Engineer: The target is the probable tail fiber assembly protein from Acyrthosiphon pisum secondary endosymbiont phage 1.

Target sequence: MDCNRMVIMNSVNEETYYFGQRKLAWFAGSMKKDYIEAGSWDDKAKAVPYSVYREFALNPAPIGKTLGISEKGDPIWVDIPPKTKHQLITEAEDKKSGLMQGAREVISPLQDAIDLEMATQEETQKLTAWKRYRVLLNRLDTSNAPDIDWPKKPE

Starting minibinder: MNLSPEEKRRARIVLKAAIATVTGELQDVSGRMQREGYTDELQAAFARLRQLHDALEALIAEVDA

Computed backbone of the complex, before any changes:
Amino acid sequence: MDCNRMVIMNSVNEETYYFGQRKLAWFAGSMKKDYIEAGSWDDKAKAVPYSVYREFALNPAPIGKTLGISEKGDPIWVDIPPKTKHQLITEAEDKKSGLMQGAREVISPLQDAIDLEMATQEETQKLTAWKRYRVLLNRLDTSNAPDIDWPKKPE
Amino acid sequence: MNLSPEEKRRARIVLKAAIATVTGELQDVSGRMQREGYTDELQAAFARLRQLHDALEALIAEVDA
């Protein structure tokens, strides 16, 4: 404890850490030129004491919180805004669309094998399982997001 | 270990670049925790990166001593 506290309290690496007020991100000041060349520097970046950097950059946000900025330009933990009903429905519709696309990609070649009388027993069984999955997906009502009973993907 | 002034300058450059990289990785993992949840795997990854950050800071302190 004491050795670690001494090192931390001294901040002896001579690094000045910056909080980016526009990007809500952290910068090591000695690397400023490299951040600028990469286009990632924040021109409103503010130097902060090491204790502030350690609290907000070296700890994960508490559950339900995210990094924000105070009226004085300092980092703070703020509540994550709840998603709207519209956002939840949109996310569910996007997920359904992605799962439907994945199912089509599995089903299409299996169907070709069936159509050409080249399917193995395993391919036939797989096709049946994936077609059932796609039927269940298609029937999903996303308007009740986030309360959606997603069908289990076939192995 | 006795490092020349030039060796100390080179070591500081490399170690500070490593810290900046680890700082960026911590931000990335924190972002994933927000999107994916605070899984044991993500919490462990964050903890390992924090330990690396602390070790790099201690090493810079040794170089500057």

Analyst: Every structure and effect on binding described here comes from computation, not experiment.

Engineer: What does p.Ile60Leu/p.Ala61Met do in the binder's second helix?

Analyst: It is predicted to bind more weakly. Ile60 rests against target Asn13, which leucine only grazes, while methionine keeps alanine's partner, target Val12. Isoleucine's branching may fit better, but the two mutations aren't separated.

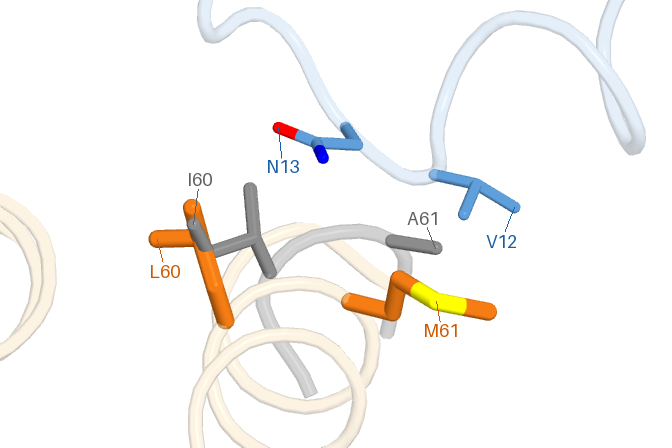
Close-up of p.Ile60Leu/p.Ala61Met, with old side chains gray, new ones orange, and target Val12 and Asn13 blue. Here and below, any dashes link polar atoms that lie close in one sampled model; the description keeps to bonds found in a majority of the models.

Engineer: Back on the starting parent, what about p.Gln34Asn/p.Tyr38Phe?

Analyst: The pair is predicted to be harmless, with no real gain. In the first helix, Asn34 replaces glancing contacts with a hydrogen bond to target Thr66. In the loop, Phe38 lacks the hydroxyl that bonded to target Ala61's backbone, and moves from target Ile63 to Pro60. These changes may cancel.

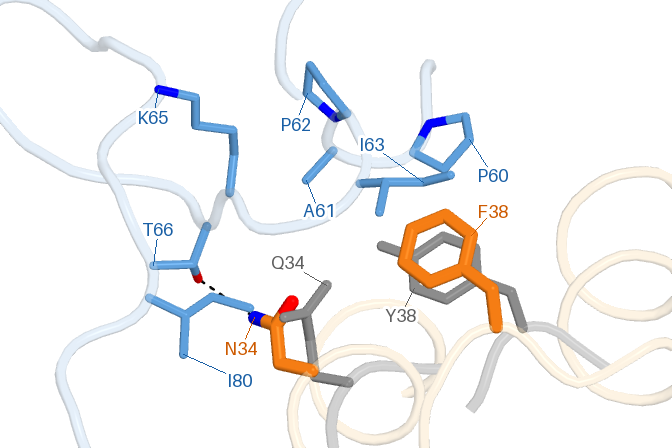
p.Gln34Asn/p.Tyr38Phe beside target Pro60, Ala61, Ile63 and Thr66.

Engineer: And p.Gln27Arg/p.Gln34Asn, both in the first helix?

Analyst: It underperforms in silico. Arg27 bonds to the target backbone at Lys23 and Leu24 instead of Trp26, and Asn34 does so at Gly64 and Lys65. The binder shifts, and its Ala17, Ile19 and Ala20 lose their packing, which may outweigh the new bonds.

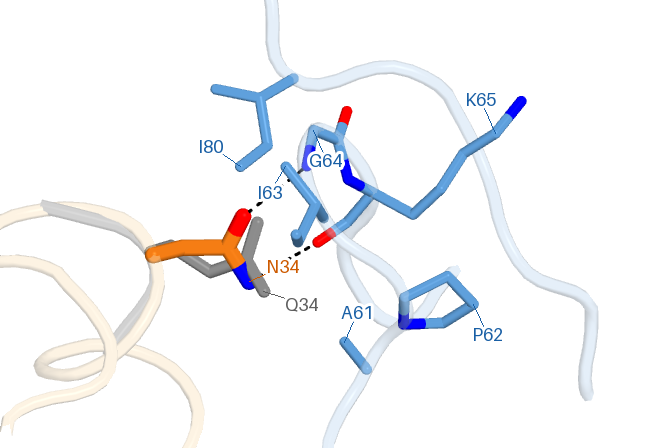
p.Gln34Asn near target Gly64, Lys65 and Ile80, with the old binder overlaid on the new pose.

Engineer: What happens with p.Ala17Phe/p.Ala20Leu?

Analyst: It is predicted to destabilize the complex greatly. Both first-helix alanines sit against target Met31. Phe17 also reaches target Asp34 and Tyr35, while Leu20 moves to target Trp26, Phe27, Ala28 and Tyr35. The pose shifts and binder Ile19 and Gln27 lose contacts, so the combined bulk may displace the helix.

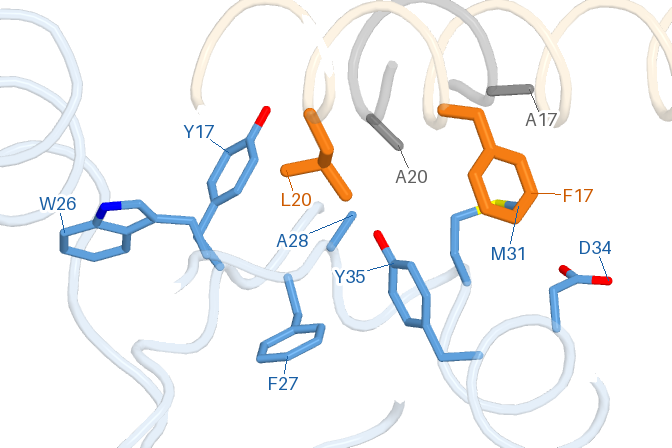
p.Ala17Phe/p.Ala20Leu among target Trp26, Phe27, Met31 and Tyr35.

Engineer: How does p.Tyr38Trp/p.Ile60Leu fare?

Analyst: Weaker binding is predicted. Trp38 covers target Pro60 and Ile63 but gives up tyrosine's backbone bond, and Leu60 finds no lasting partner. Leucine again fails to replace isoleucine's packing, a plausible contributor.

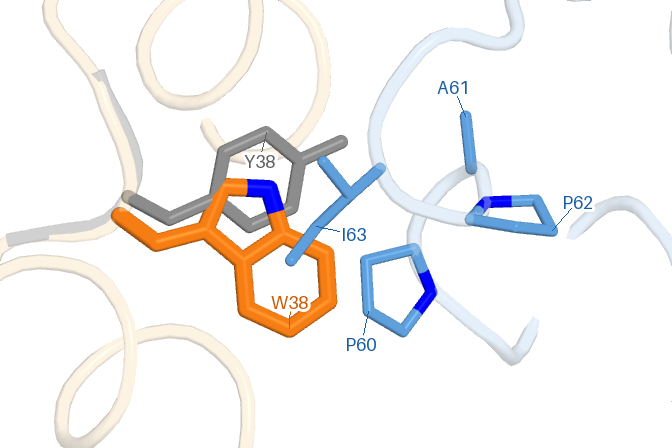
p.Tyr38Trp beside the target loop from Pro60 to Ile63.

Engineer: What about p.His53Ile/p.Ile60Tyr in the second helix?

Analyst: It is predicted to be very harmful. The parent's His53 lies against target Tyr53 and Leu58 and hydrogen-bonds to that tyrosine, which an isoleucine side chain cannot do. The variant can't be placed reliably on the target, so there are no new contacts to interpret.

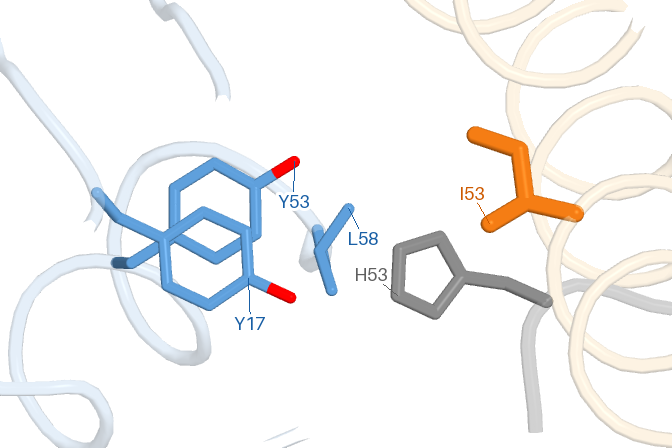
p.His53Ile with target Tyr17, Tyr53 and Leu58.

Engineer: And p.Thr23Val/p.Tyr38Trp?

Analyst: This underperforms the parent in silico. Valine resembles the first helix's Thr23 in shape but has no hydroxyl. It keeps target Trp26 while losing both the bond and the packing with target Tyr53. Trp38 again forfeits the backbone bond, so either mutation could be responsible.

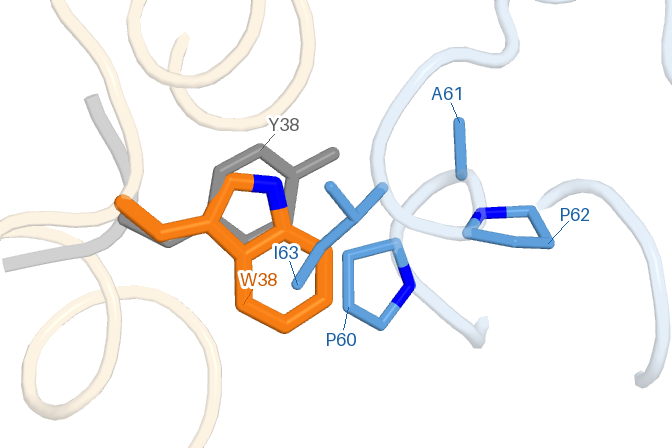
p.Tyr38Trp with target Pro60, Ala61, Pro62 and Ile63.

Engineer: What does p.Gln27Arg/p.Asp64Asn do?

Analyst: It is predicted to bind more tightly and becomes the parent. Arg27 leaves target Ala25 and Trp26 to lie along Leu24 and Leu67, bonding to Leu24's backbone. In the second helix, Asn64 removes a negative charge near target Glu14 and bonds to target Ser30. The pose shifts, bringing binder Leu26 and Ser30 onto target Leu58 and Pro60. Charge relief may help, since Arg27 gave no gain when paired with Asn34.

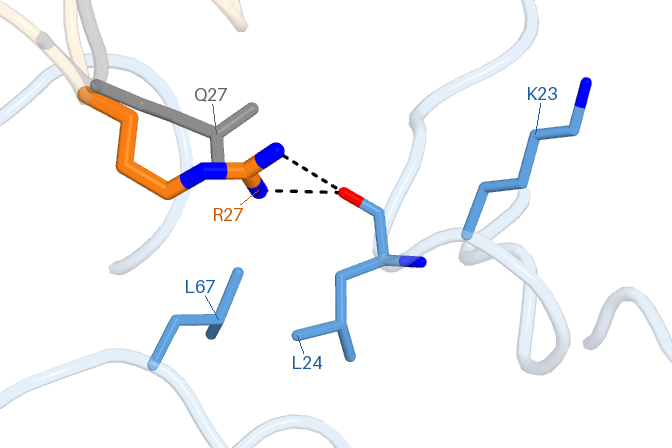
p.Gln27Arg near target Lys23, Leu24 and Leu67, with the old binder overlaid on the new pose.

Engineer: On that parent, what about p.Leu15Trp/p.Ala20Tyr in the first helix?

Analyst: The pair is predicted to be slightly helpful and is carried forward. Ala20 only brushed target Trp26 in this pose, whereas Tyr20 reaches target Phe27 and Tyr35. Position 15 goes from marginal contacts to none that persist, so Tyr20's aromatic packing is the likelier explanation, though it isn't isolated.

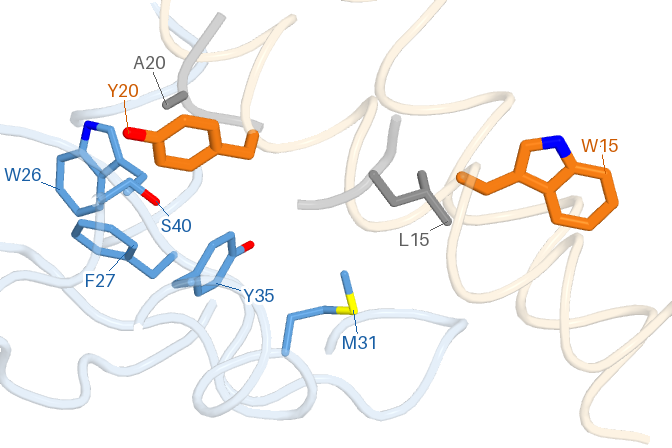
p.Leu15Trp/p.Ala20Tyr with target Trp26, Phe27, Met31 and Tyr35.

Engineer: How about p.Thr23Val/p.Gln34Asn?

Analyst: It is predicted to bind far more weakly. Gln34 now bonds to the target backbone at Ala61, Pro62 and Gly64, and the shorter asparagine keeps only the Gly64 bond. Val23 again loses target Tyr53. Glutamine's reach may matter more here than in round two, when it was scarcely engaged.

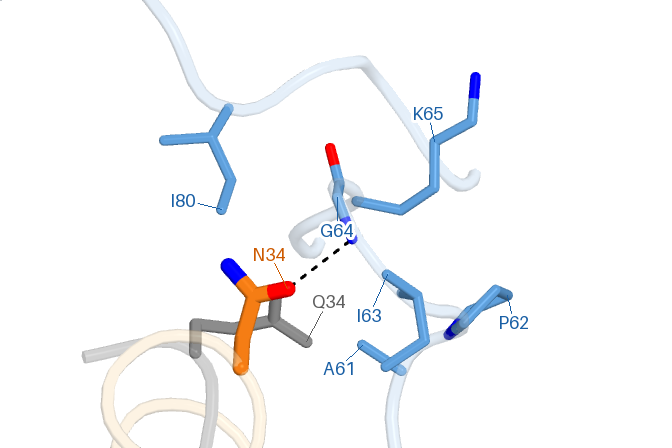
p.Gln34Asn beside target Ala61, Pro62, Gly64 and Ile80.

Engineer: And p.Gln34Ile/p.Ala61Ile?

Analyst: That is predicted to destabilize the complex. Ile34 touches target Thr66 and Ile80, but its side chain cannot make glutamine's hydrogen bonds. Ile61 gains target Ile8 and Met9 while losing Asn13. The added hydrophobic contact apparently doesn't compensate.

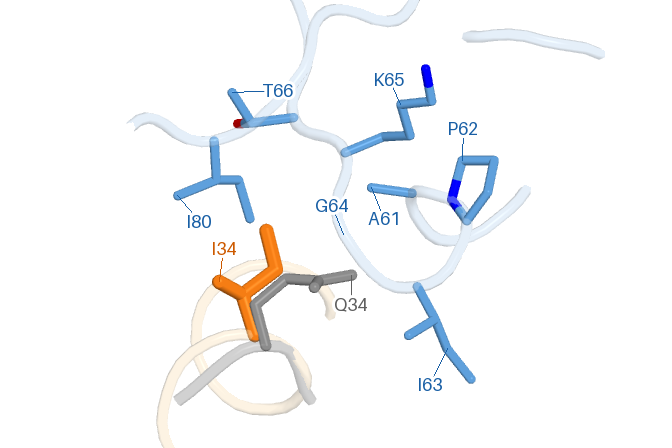
p.Gln34Ile with target Ala61 through Thr66, and Ile80.

Engineer: What comes of p.Lys16Tyr/p.Tyr38Phe?

Analyst: It slightly outperforms in silico and becomes the parent. In the first helix, Tyr16 trades lysine's salt bridge to target Glu15 for hydrogen bonds to target Asn13 and Glu15, and lies against Glu15, Ala28 and Met31. Phe38 keeps target Ile63 without the backbone bond. Tyr16's broader contact may offset that loss and the packing lost by binder Thr23.

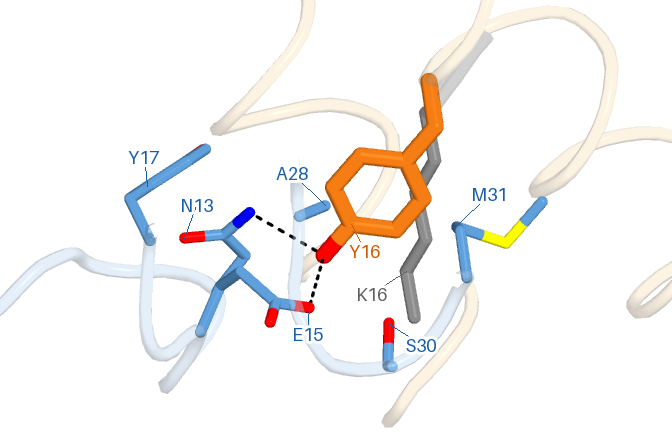
p.Lys16Tyr among target Asn13, Glu15, Ala28 and Met31.

Engineer: What about p.Tyr16Asn/p.His53Trp?

Analyst: Much weaker binding is predicted, and no dependable bound structure emerges. Asparagine may be too small to replace Tyr16's ring, and tryptophan too large for histidine's place beside target Tyr53 and Leu58. Both rounds that replace His53 end this way, though each includes another mutation.

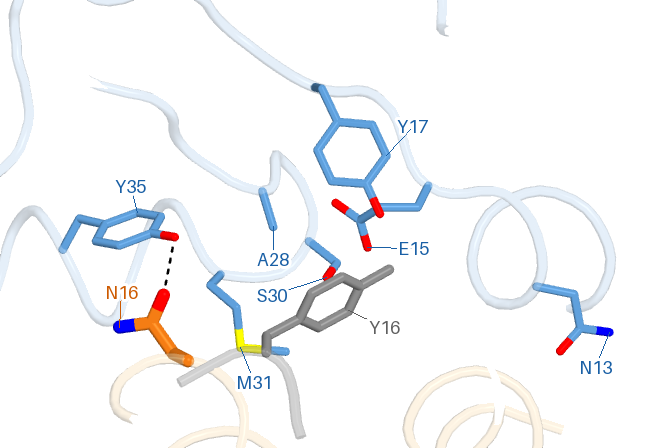
p.Tyr16Asn with target Asn13, Glu15, Ala28 and Met31.

Engineer: How does p.Arg27Trp/p.Glu57Tyr compare?

Analyst: It is predicted to be harmful. Trp27 meets target Thr66 and Leu67 but drops the bond to Leu24. In the second helix, Tyr57 moves toward target Ser11, Val12 and Glu15, giving up glutamate's bonds to target Tyr17 and Tyr50. A carboxylate probably suits those hydroxyls better.

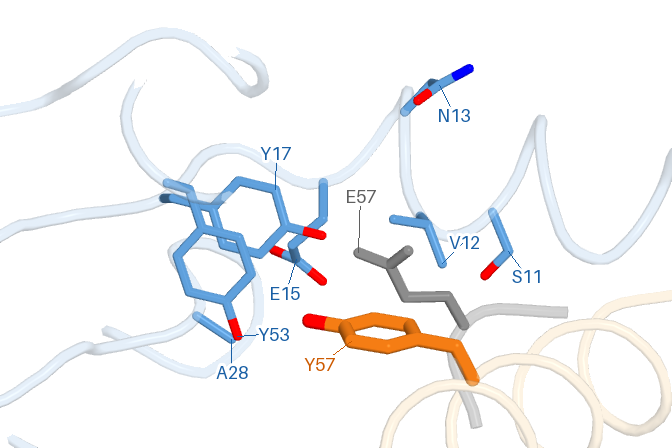
p.Glu57Tyr near target Ser11, Val12, Glu15 and Tyr17.

Engineer: And p.Leu26Phe/p.Ala61Val?

Analyst: The variant underperforms in silico. Phe26 keeps leucine's partner, target Leu58, while Val61 retains target Asn13 but loses Val12. Binder Tyr16 also loses its hydrogen bonds. The small local changes don't clearly explain the result.

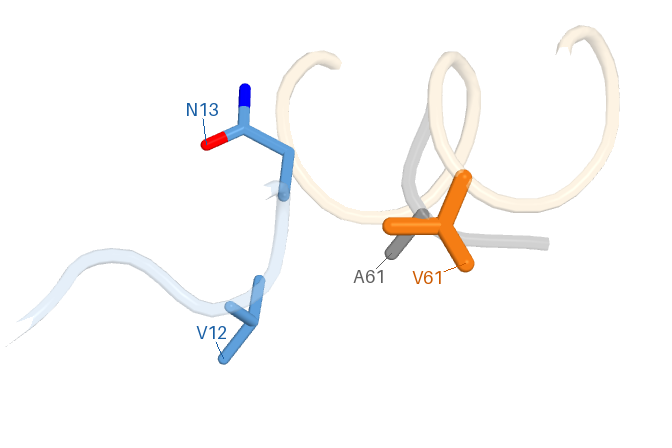
p.Ala61Val beside target Val12 and Asn13.

Engineer: What does p.Arg27Asp/p.Phe46Tyr do?

Analyst: Predicted binding is about unchanged, so the parent stays. Asp27 loses arginine's hold on target Leu24 and Leu67. In the second helix, Tyr46 preserves the packing against target Leu58, Asn59 and Pro60 and adds a bond to Asn59's backbone. The effects may cancel, or both may be small.

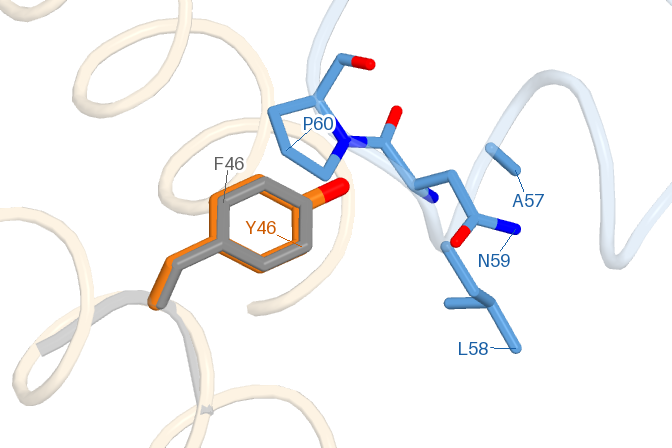
p.Phe46Tyr with target Ala57, Leu58, Asn59 and Pro60.

Engineer: Which design comes out best overall?

Analyst: The parent from round twelve, carrying p.Leu15Trp/p.Lys16Tyr/p.Ala20Tyr/p.Gln27Arg/p.Tyr38Phe/p.Asp64Asn. It is predicted to bind far more tightly than the start, with a confidently modelled interface.

Its sequence: MNLSPEEKRRARIVWYAAIYTVTGELRDVSGRMQREGFTDELQAAFARLRQLHDALEALIAEVNA

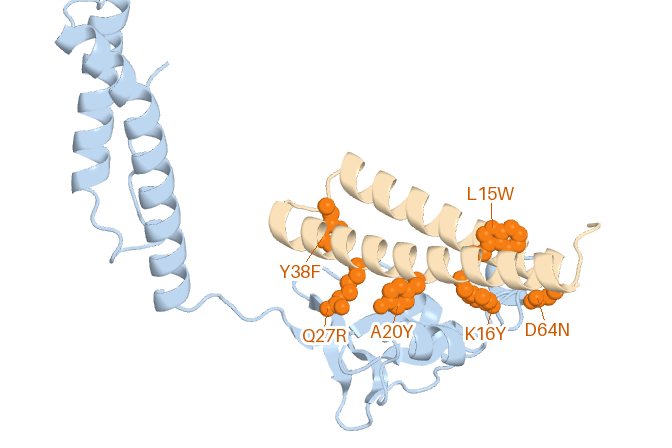
The whole final complex, with the target pale blue, the binder pale orange and side chains that differ from the start as orange spheres.

Engineer: So what does this target want from a binder?

Analyst: Because mutations come in pairs, individual roles are inferred. On the binder's first helix, the predictions favor tyrosine at 16, bonding and packing around target Glu15, and an aromatic ring at 20 against target Phe27. They also favor glutamine at 34, long enough to bond along the target backbone from Ala61 to Gly64. Arginine fits at 27 but appears replaceable, and loop position 38 accepts phenylalanine or tyrosine against target Ile63.

On the second helix, they favor an aromatic ring at 46 over target Leu58 to Pro60, histidine at 53 against target Tyr53, and glutamate at 57 for target Tyr17 and Tyr50. Isoleucine at 60 and alanine at 61 suit the target's Val12 and Asn13 patch, with a neutral amide at 64.

They disfavor replacing binder His53, shortening an engaged Gln34 or making it hydrophobic, enlarging Ala61, and introducing Phe17 with Leu20. Val23, Trp38 and Leu60 also appear only in binders predicted to bind more weakly.